# Fitting a minibinder to a charged cupin surface

How do you grip a surface made largely of arginines, histidines and other polar side chains, when water already suits them so well? That is the problem posed by our target, a cupin domain-containing protein from Actinomycetes.

Here is the target: MTTDATTPFALLGAFVQLREGGAIDASTKRPGPDDAGLWTMGAFRADSDKAVHADVWECHFGGDEVLYALSGVFHIHLRDDTDAAEPAATLTPGACYLVPQGRWHRLTVAEPGELLSISPRTGTRHEPVSGAVRG

And here is our starting minibinder, 83 residues long: SSSSSSSSASERAVLRRMVRIFRRFIRALRRGDDDLEALYQELFELNPEVEDLSPEAQRAWWALVRLFQRGIDRALARRRRRR

Here is the predicted structure of the unmutated complex.
Amino acid sequence: MTTDATTPFALLGAFVQLREGGAIDASTKRPGPDDAGLWTMGAFRADSDKAVHADVWECHFGGDEVLYALSGVFHIHLRDDTDAAEPAATLTPGACYLVPQGRWHRLTVAEPGELLSISPRTGTRHEPVSGAVRG
Amino acid sequence: SSSSSSSSASERAVLRRMVRIFRRFIRALRRGDDDLEALYQELFELNPEVEDLSPEAQRAWWALVRLFQRGIDRALARRRRRR
């Protein structure tokens, strides 16, 4: 498959690989591990808490993450700030938040919109927000 | 409307997808295949569908998530060893 670097493409639904040595390419298919970049950039529509996995803590042990709001409003919660009832940050259109490597975080949706992320290719882990499911 | 047969069929479909992904993960581990992270992402992408399922199905999915994570960690540790 030949990548046409001069042809614009929709970022929504694409996976852009940021590779060692400065190479960048895009596909609508997730790359295999042998073709993985160091970071993957993508964007997705988030209409509700479900779309951002608000019931899940996420941590990137492979590196830092960039979160950028294209539209909408999102709350960022950090697990280490468990004494705070309020989010650690609120991300509005045009704003960027840098999630440090090793920080457990989750998102909630205040207003539907589109998020861009640049995340490490490997080392992502997940835990449930609550430890038990009650029937 | 809450049709139990419709609900059951939907849950069975998600559970079948979970089993298919799990079988592929075990195969990848046995062959030393590097698709482990991709298979983990496929499993995690089921999260929104799983949220609507029985507590038992939700627990099963989380058990797989943990199993995949441990499997990946073990595979990474083996790659870093010198012998």
């Amino acid at each position: 498959m030949t990548t046409d670097a001069t042809t614009p493409f929709a970022l929504l639904g694409a996976f852009v690989q940021l590779r060692e040595g400065g190479a960048i390419d895009a596909s609508t298919k997730r790359p295999g591990p042998d073709d993985a970049g160091l970071w993957t950039m993508g964007a997705f529509r988030a209409d509700s808490d479900k779309a951002v996995h608000a019931d899940v803590w996420e941590c990137h042990f492979g590196g830092d993450e960039v979160l950028y709001a294209l539209s909408g409003v999102f709350h960022i919660h950090l697990r280490d700030d468990t004494d705070a009832a309020e989010p650690a940050a609120t991300l509005t259109p045009g704003a960027c938040y840098l999630v440090p490597q090793g920080r457990w975080h989750r998102l909630t949706v205040a207003e539907p919109g589109e998020l861009l992320s640049i995340s490490p290719r490997t080392g992502t882990r997940h835990e449930p927000v609550s430890g038990a499911v009650r029937g | 409307s809450s049709s139990s047969s419709s609900s059951s069929a939907s849950e069975r479909a998600v559970l079948r997808r979970m089993v298919r992904i799990f079988r592929r993960f075990i195969r990848a581990l046995r062959r030393g295949d590097d698709d482990l992270e991709a298979l983990y992402q496929e499993l995690f992408e089921l999260n929104p569908e799983v949220e609507d399922l029985s507590p038992e199905a939700q627990r099963a999915w989380w058990a797989l998530v943990r199993l995949f994570q441990r499997g990946i960690d073990r595979a990474l540790a083996r790659r870093r060893r010198r012998r």

Every structure and every change in binding that follows is computed, not measured.

The binder lays its second and third helices across the site. Each round edits the best design so far, which we call the baseline. Edited residues are always the binder's, and the partners they touch are always the target's.

## Around the target's Arg121, Arg125 and His126

Round 1 makes A38D, Q69S and R82A. Gln69 rests against Arg125 and hydrogen-bonds to the His126 backbone, while the other two have no steady partner. Against the starting design, these edits raise predicted affinity, and we carry all three forward.

Asp38 now packs against Pro33 and forms a salt bridge with Arg121, and Ser69 hydrogen-bonds to Arg125. That arginine swaps its salt bridge from the binder's Asp73 to Glu37 and gains contact with the binder's Tyr40. Better charge pairing probably helps, though no edit is tested alone.

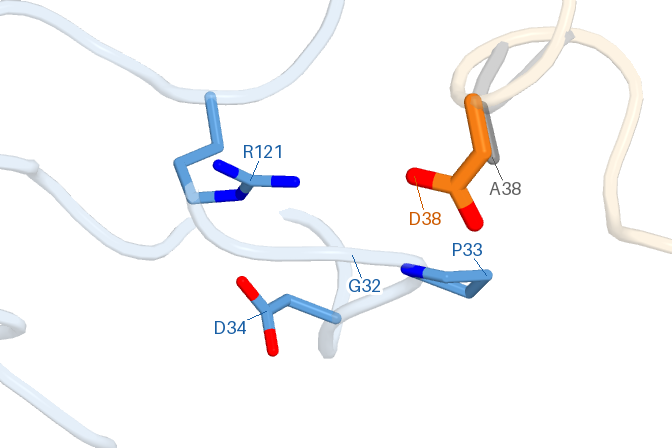
A38D near target Pro33 and Arg121, with the old binder laid onto the new pose, the old side chain gray, the new one orange and target residues blue. In every panel, a dashed line is a polar contact in that particular model; the description keeps to bonds found in a majority of the models.

Round 2 tries D38G, D52E and D73Q. Asp38 pairs with Arg121, Asp52 pairs with Lys50, and Asp73 grazes Arg125. The short version: likely much worse binding. No reliable bound arrangement emerges, but removing two acids near target arginines is a plausible cause.

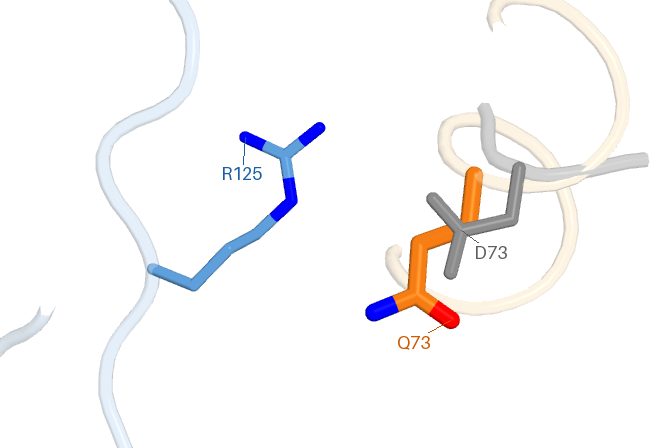
D73Q beside target Arg125, overlaid on the earlier pose.

Round 3 brings E37R, Y40A and F44L. Glu37 pairs with Arg125, Tyr40 hydrogen-bonds to His126, and Phe44 covers Val56 and His126. In this variant, the modelled bond with the target is far weaker than in the baseline. Its placement is uncertain, though we can suspect charge repulsion and the loss of two aromatic rings.

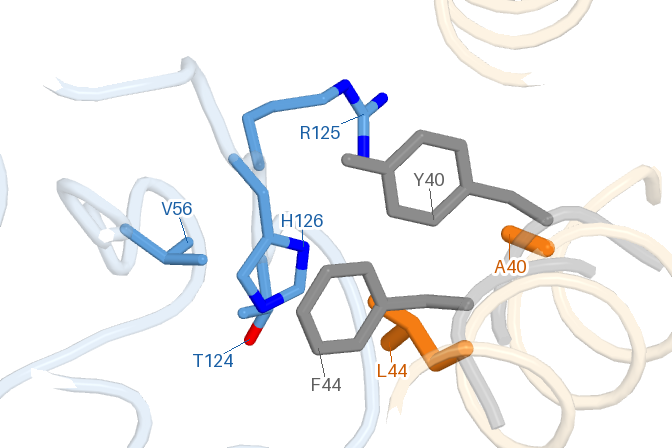
F44L and Y40A near target Val56 and His126, overlaid on the earlier pose.

Round 4 makes D38E, P55A and S69T. Asp38 holds Arg121, Pro55 skims Val133, and Ser69 hydrogen-bonds to Arg125. As a result of these edits, predicted affinity is lost. Glu38 lies against Gly32 with no salt bridge, Thr69 touches Arg125 with no hydrogen bond, and Ala55 stays peripheral. Keeping the charge at position 38 is apparently not enough when the side chain is longer.

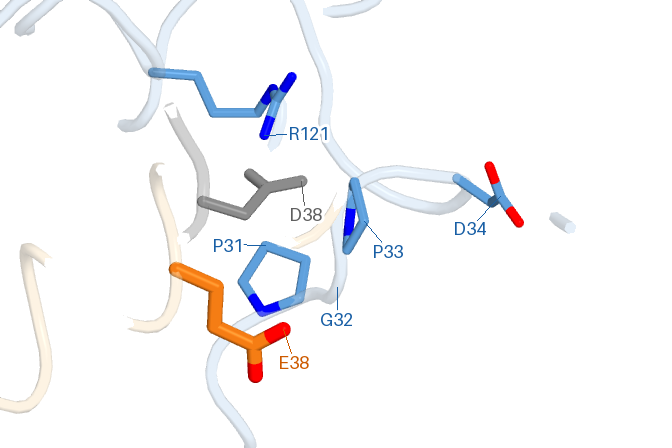
D38E near target Gly32, Pro33 and Arg121.

Round 5 combines E37N, Y40I and S69Y, at three positions that all contact Arg125. The prediction marks this variant as strongly affinity-lowering. There is no dependable complex to inspect, but the arginine probably misses its acidic partner and the tyrosine at position 40.

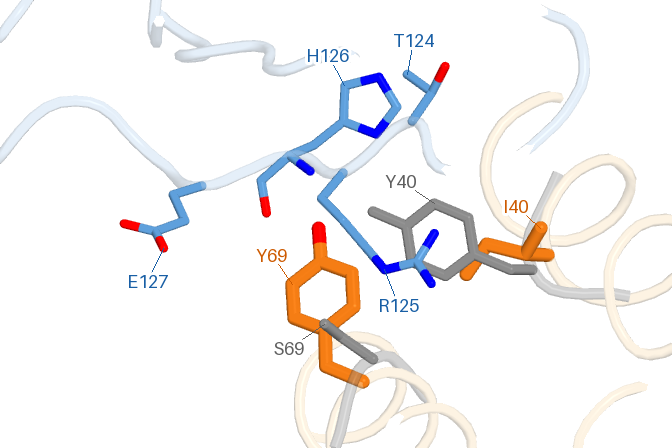
S69Y and Y40I near target Arg125 and His126, overlaid on the earlier pose.

## From the target's His53 and Val56 to Val133

Round 6 tries E45Q, N47E and I72D. Glu45 leans on Arg30, Asn47 hydrogen-bonds to His53, and Ile72 just reaches Arg125. This variant binds much worse, probably. Its contacts are unresolved, though an acid at position 47 might repel the target's Asp55.

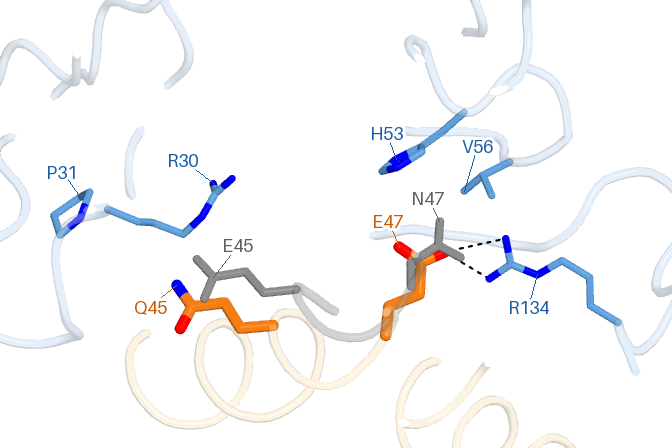
N47E and E45Q near target Arg30 and His53.

Round 7 makes F44G, R59A and I72V. Phe44 sits on Val56 and His126, whereas Arg59 only brushes Val133 and Ile72 brushes Arg125. Relative to the baseline, the edits sharply lower computed affinity. The binder finds no convincing position. Glycine is the natural suspect, since it both removes a ring and tends to loosen helices.

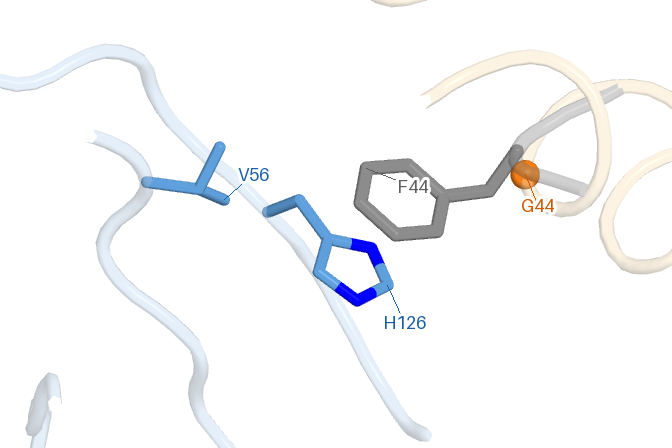
F44G near target Val56 and His126, overlaid on the earlier pose.

Round 8 brings P48S, Q58V and V65Q, where the old residues lightly touch His53, Val133 and His126, respectively. In short: likely worse binding. Ser48 and Val58 have no steady partners, and Gln65 remains marginal. The binder's Tyr40 also loses its hydrogen bond to the His126 side chain, so peripheral edits may disturb the centre.

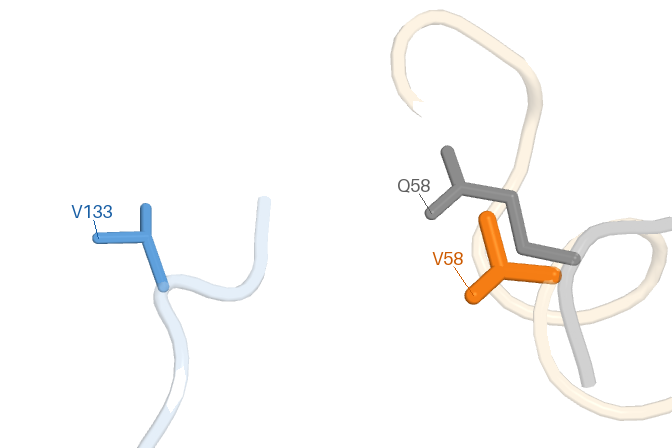
Q58V beside target Val133.

Round 9 combines E37Q, D38M and W62H. The acids pair with Arg125 and Arg121, and Trp62 spreads across Val56, His126, Glu127, Pro128 and Val133. Here the predicted association is far weaker than the baseline's. We get no trustworthy geometry, but losing both charges and a broad ring could explain it.

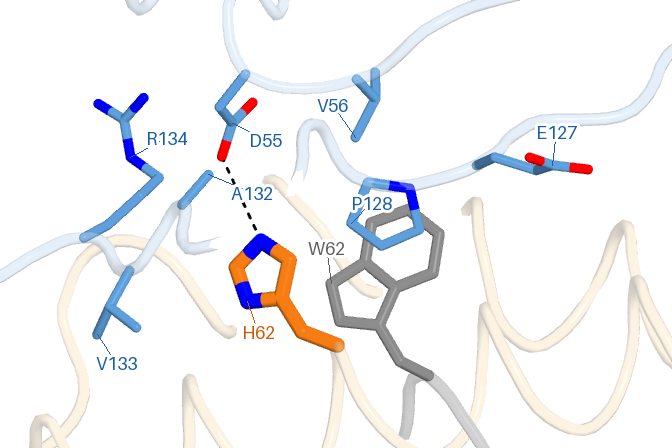
W62H near target Val56, Pro128 and Val133.

## Along the target's His126 strand

Round 10 makes Y40G, D52N and S69Q. Tyr40 engages Arg125 and His126, Asp52 pairs with Lys50, and Ser69 bonds to Arg125. With these edits, affinity is expected to fall. Gly40 loses contact, and Asn52 scarcely reaches Lys50. Gln69 recovers its hydrogen bond to the His126 backbone, which may cushion the loss of the tyrosine.

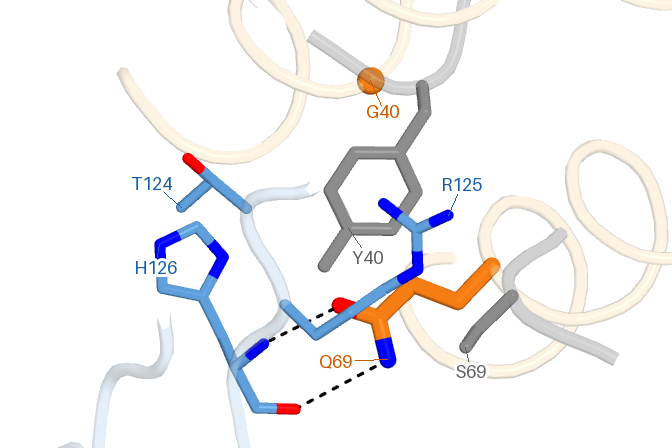
Y40G and S69Q near target Arg125 and His126.

Round 11 tries Y40F, E51K and R59E. Tyr40 hydrogen-bonds to both backbone and side chain of His126, Glu51 touches Lys50 near the like-charged Asp55, and Arg59 skims Val133. The variant is predicted to be severely affinity-lowering. No clear binding mode appears. Phenylalanine lacks the hydrogen-bonding hydroxyl, but the two charge reversals could also be responsible.

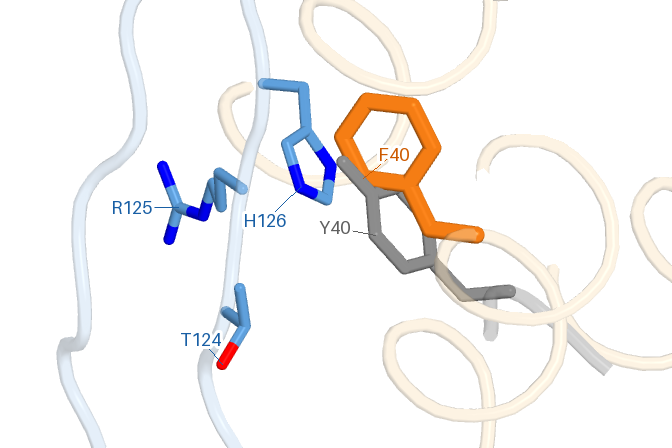
Y40F near target Arg125 and His126.

Round 12 brings N47T, V65H and S69W. Asn47 bonds to His53, Val65 grazes His126, and Ser69 bonds to Arg125. This variant probably binds far worse. Thr47 loses the hydrogen bond, His65 adds little, and Trp69 presses against Arg125, whose salt bridge to the binder's Glu37 disappears. Bulk at position 69 may disrupt that pairing.

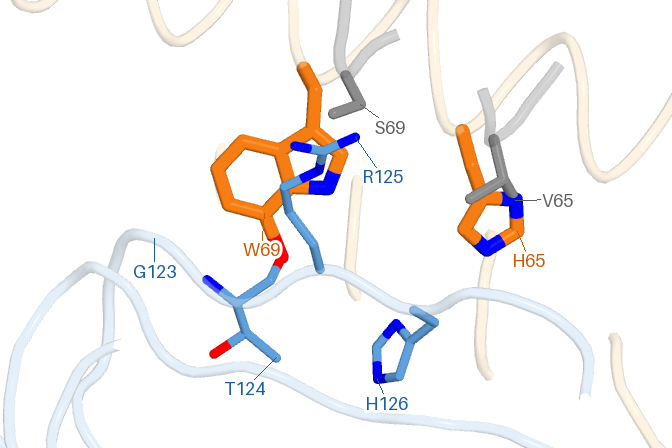
S69W and V65H near target Arg125 and His126.

Round 13 makes Y40L, F44M and P48K. Both aromatic residues meet His126, and Pro48 brushes His53. Compared with the baseline, these edits greatly reduce predicted affinity. The docking is uncertain, but greasy side chains alone seem a poor substitute for flat rings and a hydroxyl.

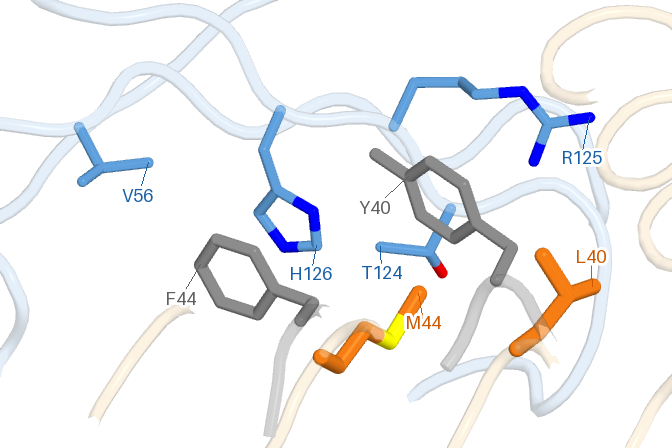
F44M and Y40L near target Val56 and His126, overlaid on the earlier pose.

Round 14 combines F44L, N47T and P55Y. Phe44 covers Val56 and His126, Asn47 bonds to His53, and Pro55 skims Val133 and Gly135. The short version: likely far worse binding. No settled complex shows us why, although F44L and N47T have each accompanied a large loss before.

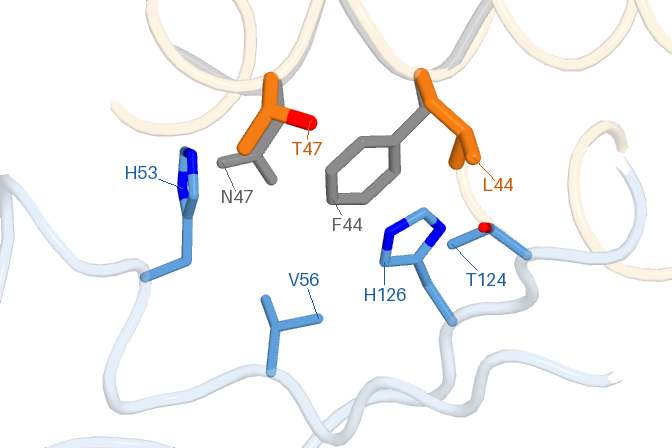
F44L and N47T near target His53, Val56 and His126, overlaid on the earlier pose.

Round 15 tries E45D, E51D and W62F. The glutamates touch Arg30 and Lys50, and Trp62 spans the patch around Pro128. The modelled hold on the target is much weaker than in the baseline. New contacts cannot be assigned, but each edit shrinks a side chain while keeping its class, so reach may matter.

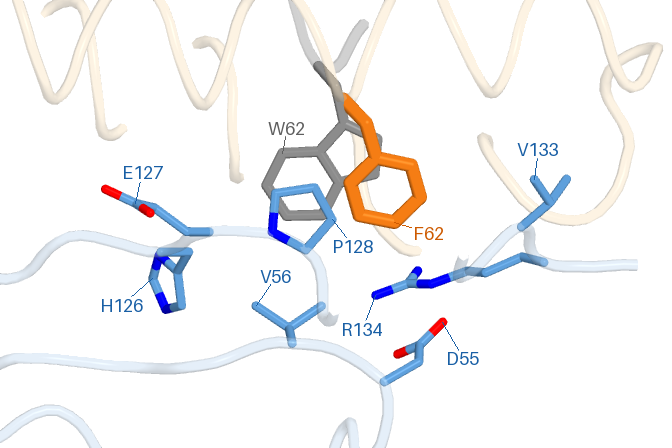
W62F near target Val56, His126 and Pro128.

## The flanks at the target's Lys50 and Pro33

Round 16 makes V19A, N47H and P48N. Val19 has no steady partner, Asn47 hydrogen-bonds to His53, and Pro48 grazes that same histidine. As a result of these edits, predicted affinity is gained, and all three enter the baseline.

His47 hydrogen-bonds to both His53 and Asp55 while packing against His53 and Val56. Asn48 meets Lys50 through packing and a backbone hydrogen bond, and the binder's Asp73 pairs with Arg125 again. Ala19 stays out of contact. Histidine plausibly suits this spot because one ring offers both surface and polar nitrogens, though the edits share the credit.

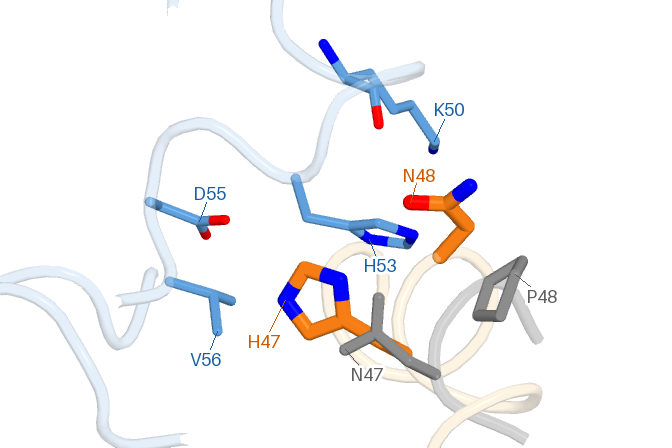
N47H and P48N near target Lys50, His53, Asp55 and Val56.

Round 17 brings D35Q, E37L and D52Y. Asp35 rests on Pro33, Glu37 bonds to Arg125 and the Gly123 backbone, and Asp52 pairs with Lys50. This variant is computed to be strongly affinity-lowering. Gln35 hardly reaches Pro33, Leu37 lies against Pro33 and Arg121, and Tyr52 packs and hydrogen-bonds with Lys50. These contacts apparently cannot replace the salt bridges.

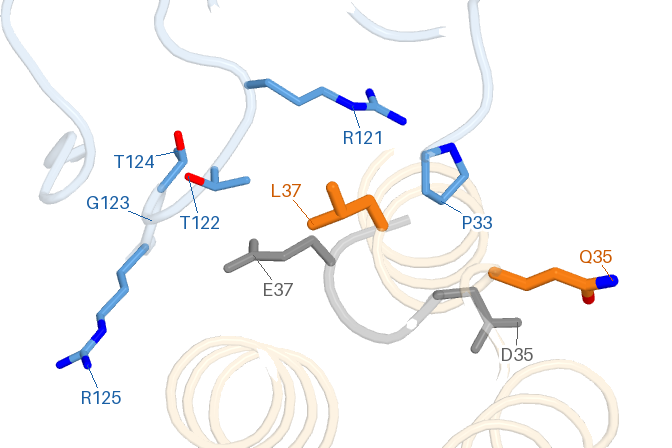
E37L and D35Q near target Pro33, Arg121 and Arg125.

Round 18 combines E37Q, D38L and H47F. The acids hold Arg125 and Arg121, and His47 bonds to His53 and Asp55. The variant is expected to bind much worse. Gln37 makes only glancing contacts, Leu38 and Phe47 pack without polar bonds, and the binder's Asn48 loses its bond to Lys50. Again, packing alone seems insufficient.

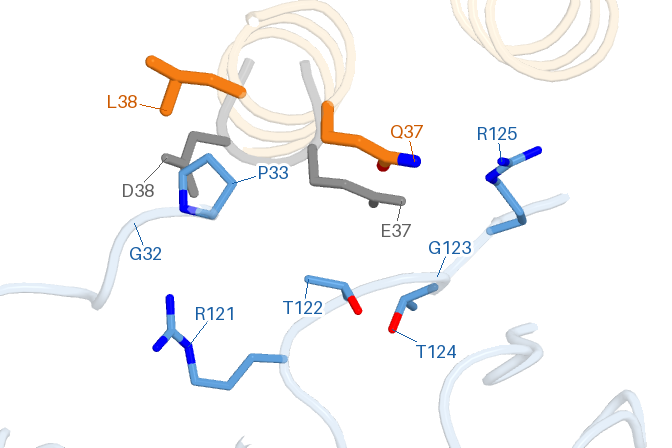
E37Q and D38L near target Pro33, Arg121 and Arg125.

Round 19 makes S10R, N48P and S69E. Ser10 has no steady partner, Asn48 bonds to Lys50, and Ser69 by now only brushes Arg125. Against the baseline, these edits lower predicted affinity. Arg10 stays out of contact, and Pro48 touches His53 instead of Lys50. Glu69 meets Arg125 and bonds to the His126 backbone, but the binder's Tyr40 and Ile72 stop packing against that arginine. Either rearrangement could explain the loss.

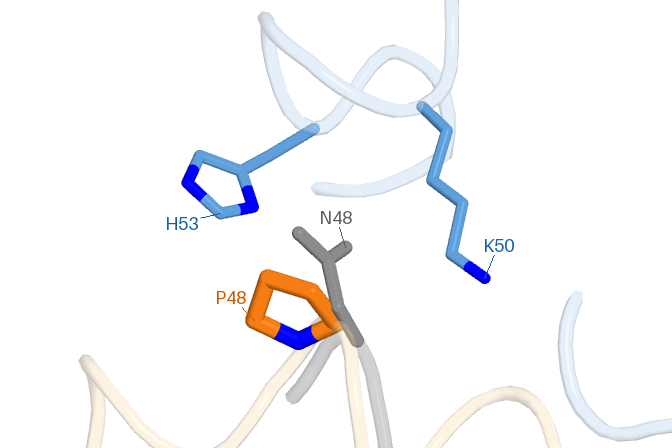
N48P near target Lys50 and His53.

## The whole interface

The best design comes from round 16. It carries V19A, A38D, N47H, P48N, Q69S and R82A, and is predicted to bind far better than the start, with a confidently modelled interface.

Here is its sequence: SSSSSSSSASERAVLRRMARIFRRFIRALRRGDDDLEDLYQELFELHNEVEDLSPEAQRAWWALVRLFSRGIDRALARRRRAR

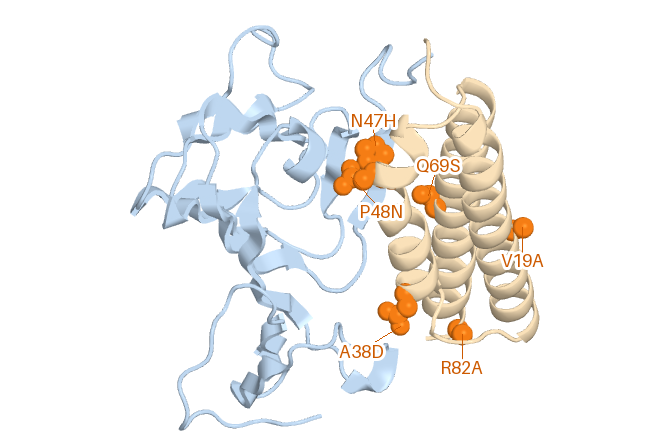
The final complex, with the target pale blue, the binder pale orange and side chains that differ from the start as orange spheres.

So what does this target want? The predictions favor an aromatic centre on the binder, with Tyr40 hydrogen-bonding to the target's His126, and Phe44 and Trp62 covering that histidine and Val56. Around it they favor binder acids matched to target bases: Glu37 and Asp73 to Arg125, Asp38 to Arg121, Glu45 to Arg30, and Asp52 to Lys50. They also favor histidine at binder position 47, asparagine at 48 and a small serine at 69.

Because the edits come in threes, each preference is an inference. Taken together, the predictions argue against shrinking the aromatic residues, neutralizing the paired acids or crowding the target's Arg125.